Designing a minibinder against a sigma24 factor

The starting design was a helical minibinder of 94 residues, and its target was an RNA polymerase sigma24 factor from Streptomycetaceae, possibly a single domain of that protein. At the outset, the binder had no reliably predicted position on the target. All structures and effects described here come from a prediction model, and real binding may differ.

Target sequence: MTTTSGATDAARRAEFDAFYLAGSQRMTGVIYALTGNLADAEDAVQEAYSRAWGRWAALTAAGDPTGWVRVVARRIAVGNWRRARNRMRAHFRHGEPAPTPAISPDHVALVAALRKLSAGRREAIVLFHLCDLTGAEAAAELGISEGALRTRLTRAREDLQHHLGESARVDSTRKETART

Starting design: MKTKKEKDEEKLLKIFDEARFTSSKLWEKYSEELVTNDKVFEEIFEKLFAEFAEKVNAAGLLSEKLLEAYREIFLEVFEEDRKYYREIREEEEQ

This is the structural model for those sequences.
Amino acid sequence: MTTTSGATDAARRAEFDAFYLAGSQRMTGVIYALTGNLADAEDAVQEAYSRAWGRWAALTAAGDPTGWVRVVARRIAVGNWRRARNRMRAHFRHGEPAPTPAISPDHVALVAALRKLSAGRREAIVLFHLCDLTGAEAAAELGISEGALRTRLTRAREDLQHHLGESARVDSTRKETART
Amino acid sequence: MKTKKEKDEEKLLKIFDEARFTSSKLWEKYSEELVTNDKVFEEIFEKLFAEFAEKVNAAGLLSEKLLEAYREIFLEVFEEDRKYYREIREEEEQ
Repeated sequence: MTTTSGATDAARRAEFDAFYLAGSQRMTGVIYALTGNLADAEDAVQEAYSRAWGRWAALTAAGDPTGWVRVVARRIAVGNWRRARNRMRAHFRHGEPAPTPAISPDHVALVAALRKLSAGRREAIVLFHLCDLTGAEAAAELGISEGALRTRLTRAREDLQHHLGESARVDSTRKETART
Repeated sequence: MKTKKEKDEEKLLKIFDEARFTSSKLWEKYSEELVTNDKVFEEIFEKLFAEFAEKVNAAGLLSEKLLEAYREIFLEVFEEDRKYYREIREEEEQ
């Protein structure tokens, strides 16, 4: 075991642990809003933070470790390949197909409505409204212009109102006011 | 310390991760055809899965029971990728 870097590693580890504790639960909520599955969100977030530890010095020097973790967690979670991986592992362990449904968390009406949006509109809403990014920041993360982001947000809000209004519309004025 | 079962599981998951990477590259290159042409979708899926299955079989980790389960999982996730890329295409056209 290497001992010469133990004190420096301990200080770096404590800094990382604080970062993880401060952000991981919120990050899980963000990824859950994108995927609709809490177990997948938890797994993707844990892996993203694990990778962040391996690059911690570079991430703190760059100044946006939260943004980096979000991008990586999104990439891990999108497309359901993580769920496929877990299902394959489960089949391997049992030797036969076994339905091991992830326990779906409570599907709030908002998450269900977000799942009805196109992937691009859902990402825009989540980055801008849930992650509190500026329009410029959200556009940069998505690799689109600010004008394209504004158009997506407008259409995403229209779609979201439509889906929330049609399903089980009850007065949610307090909830909408608290969002912004 | 890792057991034999844990080592075999790691081998399986590594082969799966390679297939995931290959799938990502196929979508980057062929997303238009994969979205709009069912024959291309099926042909590319079958090639992707056959390569995965061959590697798992060569590692001694595949059985007839697992083959069917793995194929179903691969198809489901490949169809979810198709839905994702279709939605992105439709968004950009508006």

Each round mutated the best design so far, called the parent, and compared the variant with it.

Round 1 introduced E93W, which, per the model, probably left recognition of the target unchanged. Binder position 93 lies in the C-terminal loop. Replacing its carboxylate with a large aromatic ring did not settle the binder in any one place, and the mutation was dropped.

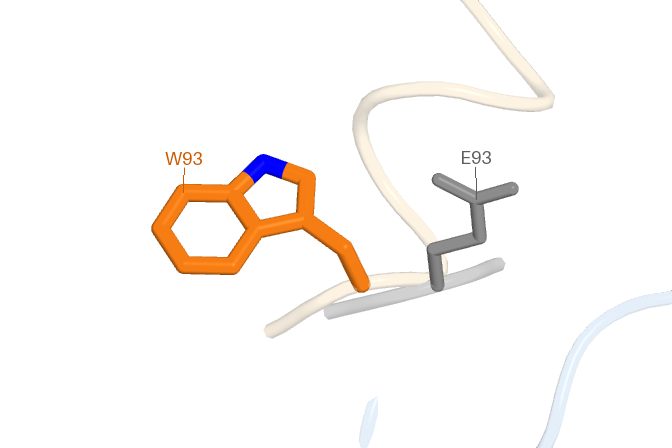
E93W is overlaid with no target residue near enough to draw; close-ups show the old side chain in gray, the new in orange and target residues in blue. Dashes in these pictures mark polar contacts in a single prediction; the discussion ignores those that don't recur across predictions.

In round 2, incorporating K5R did not appreciably alter predicted affinity. This exchange in binder helix 1 kept the positive charge while offering more hydrogen bond donors, but the binder's placement remained uncertain. The parent was retained.

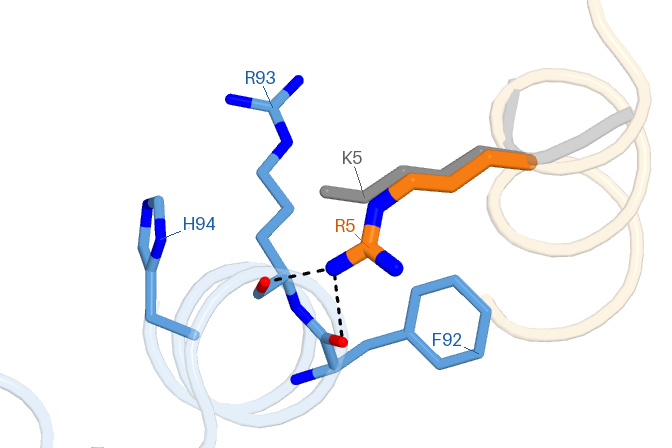
K5R is overlaid beside target Phe92, Arg93 and His94.

Once D17I was made in round 3, the modelled interaction was undermined. A negative charge on binder helix 1 had given way to a branched hydrocarbon. Neither design had a dependable pose, so no contact could explain the decline, and Asp17 stayed.

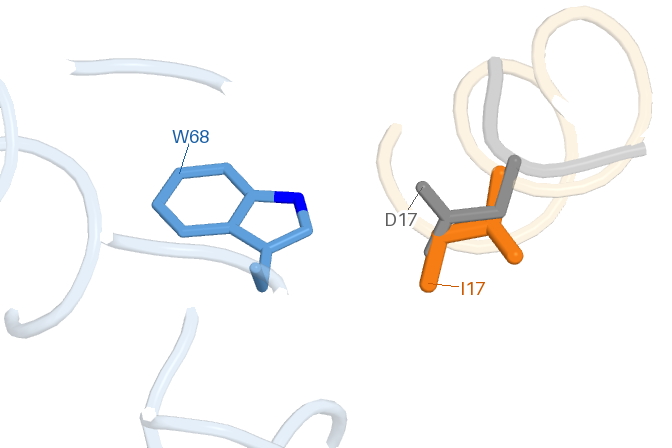
D17I is overlaid near target Trp68.

Round 4 combined K5R and E93W, and the complex was predicted to form about as readily as before. Together, the two mutations still produced no defined interface, and the starting design remained the parent.

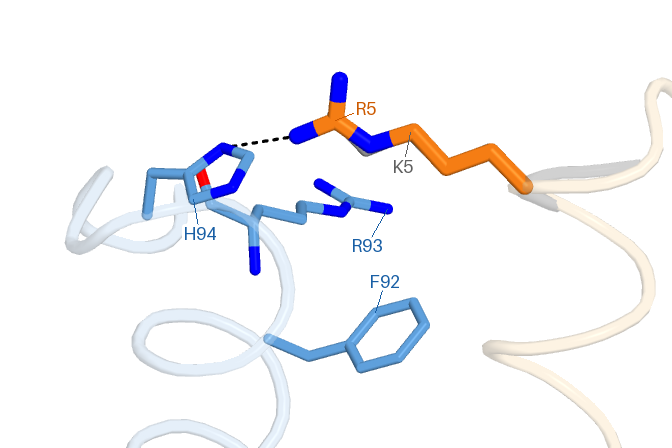
K5R, from the double mutant, is overlaid beside target Phe92, Arg93 and His94.

Round 5 paired K5R with D81F, a predicted improvement on the parent. The binder now adopted a definite pose. Its Phe81, in helix 3, lay against target Val78, Gly79 and Trp81, while its Arg5 touched target Arg93 and hydrogen bonded to that residue's backbone. A phenyl ring plausibly suited the largely nonpolar patch better than a carboxylate, which is costly to strip of water. Since K5R alone had changed little, the comparison pointed to D81F, although it may have needed Arg5 alongside it. Both were carried forward.

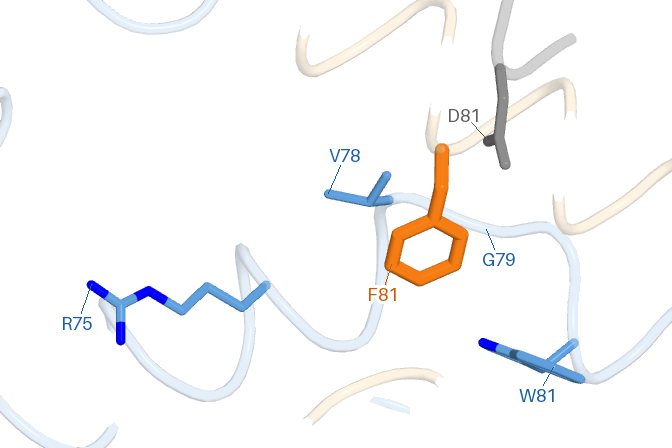
D81F is shown with target Arg75, Val78, Gly79 and Trp81.

The L13E variant of round 6 was expected to bind about as well as its parent. Leu13, in binder helix 1, had rested against target Arg85. Glutamate kept that contact and added salt bridges to Arg85 and Arg89. However, binder Glu9 lost its own bridge to target Arg89, binder Arg5 lost its hydrogen bond, and binder Arg5 and Arg20 each ended up near a target arginine. The gains and losses apparently cancelled, and Leu13 was kept.

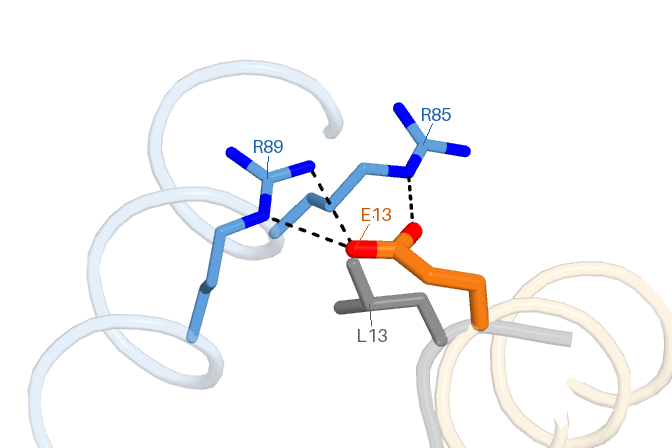
L13E is shown with target Arg85 and Arg89.

Round 7 tested E9M, and the model suggested that recognition was essentially unaffected. Glu9, in binder helix 1, had formed salt bridges with target Arg89 and Arg93 and touched Phe92. Methionine lay against all three without pairing charges. Elsewhere, binder Leu12 and Leu66 gained contacts with target Met88 and Phe92, respectively, while binder Arg5 let go of target Arg93. Extra nonpolar packing may have offset the lost polar bonds. The parent stood.

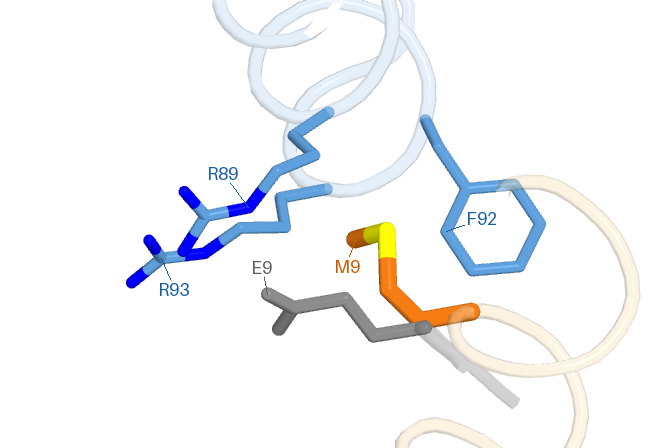
E9M is shown with target Arg89, Phe92 and Arg93.

Incorporating D8E and E80F in round 8 sharply reduced predicted affinity. In the parent, binder Asp8 in helix 1 touched target Phe92, and binder Glu80 in helix 3 hydrogen bonded to the backbone of target Asn80. The variant could no longer be placed reliably at all. Phenylalanine could not have made that side-chain hydrogen bond, but the longer acid at position 8 might also have interfered. Both mutations were discarded.

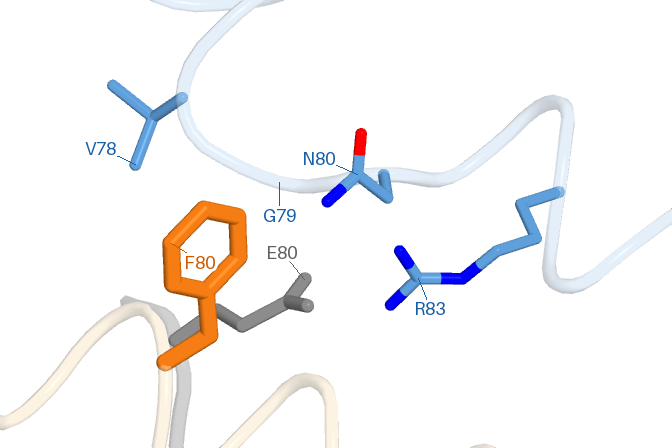
E80F is overlaid on the parent's pose beside target Val78, Gly79, Asn80 and Arg83.

Once S24Y and F74Y were made in round 9, the modelled interaction was strengthened. Ser24, in binder helix 1, had made no persistent contact, whereas tyrosine reached target Ile76 and Trp81. In binder helix 3, Phe74 had packed against target Met88, which Tyr74 only grazed. Binder Leu13 and Leu66 also gained contacts with target Arg89 and Phe92, respectively, while binder Glu80 lost its hydrogen bond. Broader packing may have helped, but neither mutation could be credited separately. The double mutant became the parent.

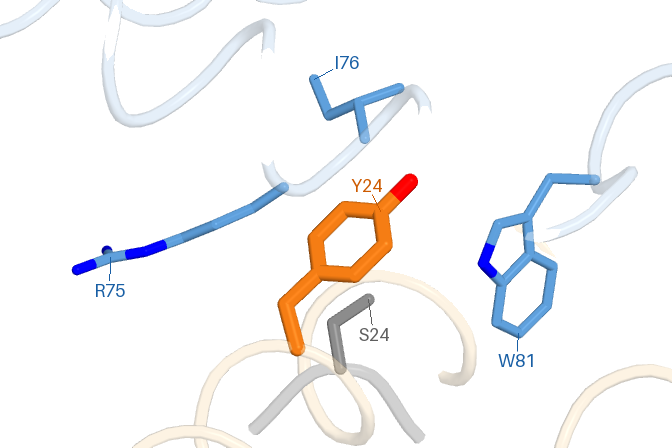
S24Y is shown with target Arg75, Ile76 and Trp81.

Upon mutation of F21E and F81W in round 10, the complex was predicted to form far less readily. Binder Phe21, in helix 1, had lain against target Arg51, and binder Phe81 against target Val78 and Trp81. With both replaced, the defined pose disappeared. Glutamate might have been expected to pair with an arginine, but it removed a broad packing surface, and tryptophan may have been too bulky at position 81. Either could have been responsible, and both phenylalanines stayed.

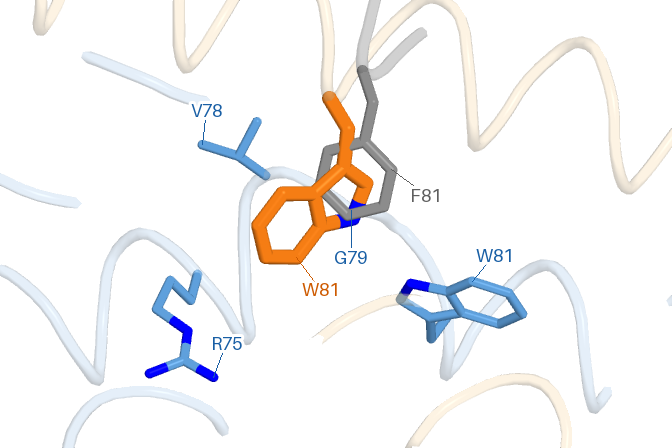
F81W is shown with target Arg75, Val78, Gly79 and Trp81.

Round 11 brought E90A, a computed improvement on the parent. Glu90, in the binder's C-terminal loop, had no lasting contact with the target, whereas Ala90 hydrogen bonded through its backbone to target Arg152. Binder Glu91 released target Ser118 and Arg121, and binder Glu92 took over the salt bridge to Arg121 while also meeting Thr151. Binder Ile88 gained a contact with target Glu123. Trimming an unengaged side chain seemed to let the whole tail settle differently, and the mutation was carried forward.

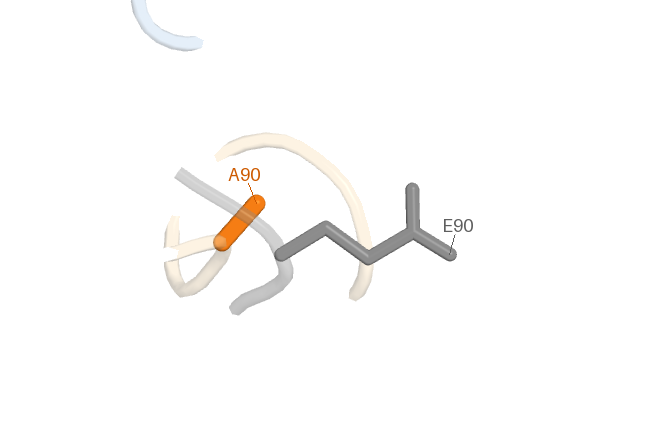
E90A is shown with no target residue close enough to draw.

The variant of round 12, carrying R5E and D17N, was expected to bind worse. Binder Arg5 by now only brushed the target around Phe92 and Arg93, and glutamate did much the same. Binder Asp17, however, had formed a salt bridge with target Arg85, which neutral asparagine gave up for faint contacts with Glu47 and Arg51. Together with the earlier D17I result, this suggested a preference for negative charge at position 17, though R5E may have contributed. Neither mutation was kept.

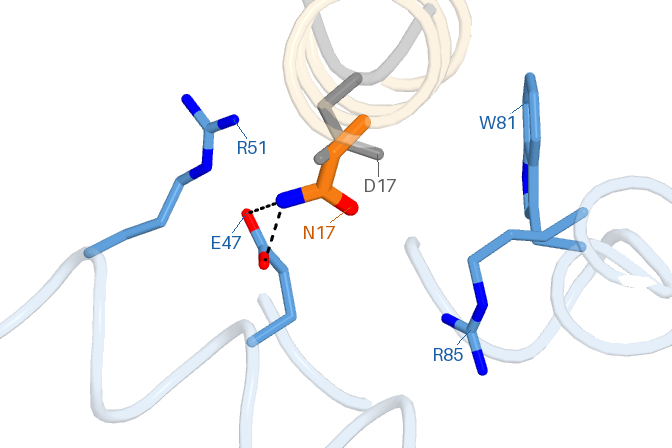
D17N is shown with target Glu47, Arg51, Trp81 and Arg85.

Round 13 introduced F52V, which, per the model, probably impaired recognition. Phe52 had extended from binder helix 2 to target Met88, and the shorter valine made no sustained contact. Binder Tyr74 moved against target Met88 and Trp81, but binder Leu61 lost target Phe92 and binder Leu13 lost target Arg89. The large ring likely both covered the methionine and supported neighboring packing. Phe52 was retained.

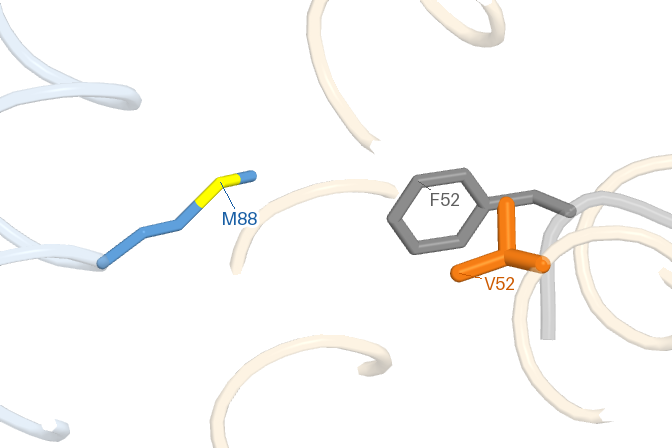
F52V is shown with target Met88.

Incorporating Y74L and E92K in round 14 greatly reduced predicted affinity. Binder position 74 touched the target only lightly as either tyrosine or leucine. Glu92, in the binder's tail, had bridged to target Arg121 and Arg152 and lain against Thr151 and Arg155, whereas lysine merely skimmed Gly143 and Arg152. Binder Arg20 and Glu28 also lost their salt bridges to target Glu47 and Arg75. Reversing a charge among arginines was a plausible cause, but Y74L could have disturbed the binder's own packing. The parent was unchanged.

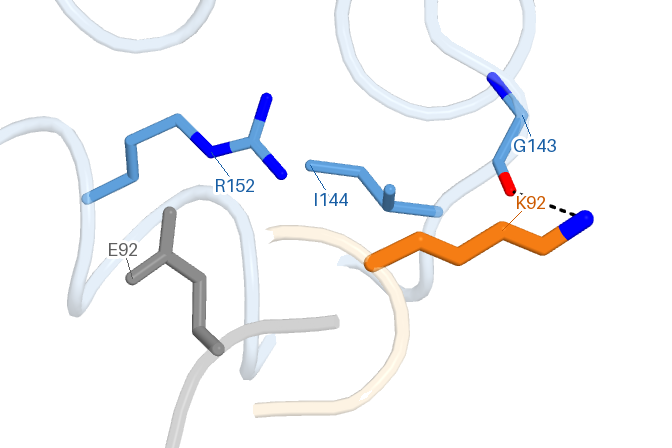
E92K is overlaid beside target Gly143, Ile144 and Arg152.

Once Y24A was made in round 15, the modelled interaction was strengthened. In this parent, binder Tyr24 rested on target Arg75 rather than Ile76 and Trp81, and alanine preserved that contact with only a methyl group. Binder Glu18 gained a salt bridge to target Arg51, while binder Arg20 lost one to target Glu47. The ring was evidently dispensable, and a small, helix-favoring residue may have let helix 1 sit more comfortably. The mutation was kept.

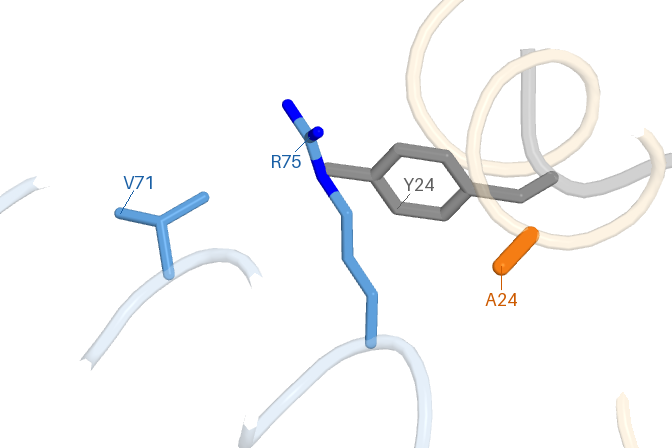
Y24A is shown with target Val71 and Arg75.

This variant was the best design overall. It differed from the start by K5R, S24A, F74Y, D81F and E90A, had a confidently modelled interface, and was predicted to bind far better.

Final design: MKTKREKDEEKLLKIFDEARFTSAKLWEKYSEELVTNDKVFEEIFEKLFAEFAEKVNAAGLLSEKLLEAYREIYLEVFEEFRKYYREIRAEEEQ

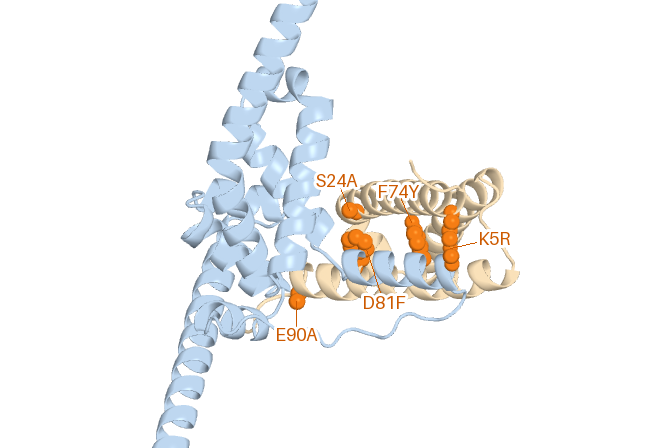
The final complex is shown with the target in pale blue, the binder in pale orange and the side chains that differ from the start as orange spheres.

For this target, the predictions favored nonpolar packing bordered by acidic side chains. Binder Phe16, Phe52, Tyr70 and Ile73 gathered around target Met88, and binder Leu12, Leu61 and Leu66 around target Phe92. Binder Phe81 met target Val78, and binder Phe21 met target Arg51 and Val72. Of these positions, 52 most clearly called for a large side chain, and the evidence also supported phenylalanine at 81.

The target's many arginines were matched by binder acids: Asp17 with Arg85, Glu92 with Arg121 and Arg152, Glu18 with Arg51, Glu28 with Arg75, and Glu76 with Arg87. Yet additional charge was not automatically useful, since positions 9 and 13 accepted either acidic or nonpolar residues. Alanine was favored over tyrosine at binder position 24 and over glutamate at 90.

The predictions argued against shrinking binder Phe52 or removing the charge of Asp17. They also counseled caution over making position 92 positive or replacing Phe21, Glu80 or Phe81, although each of those changes was tested only alongside a second mutation.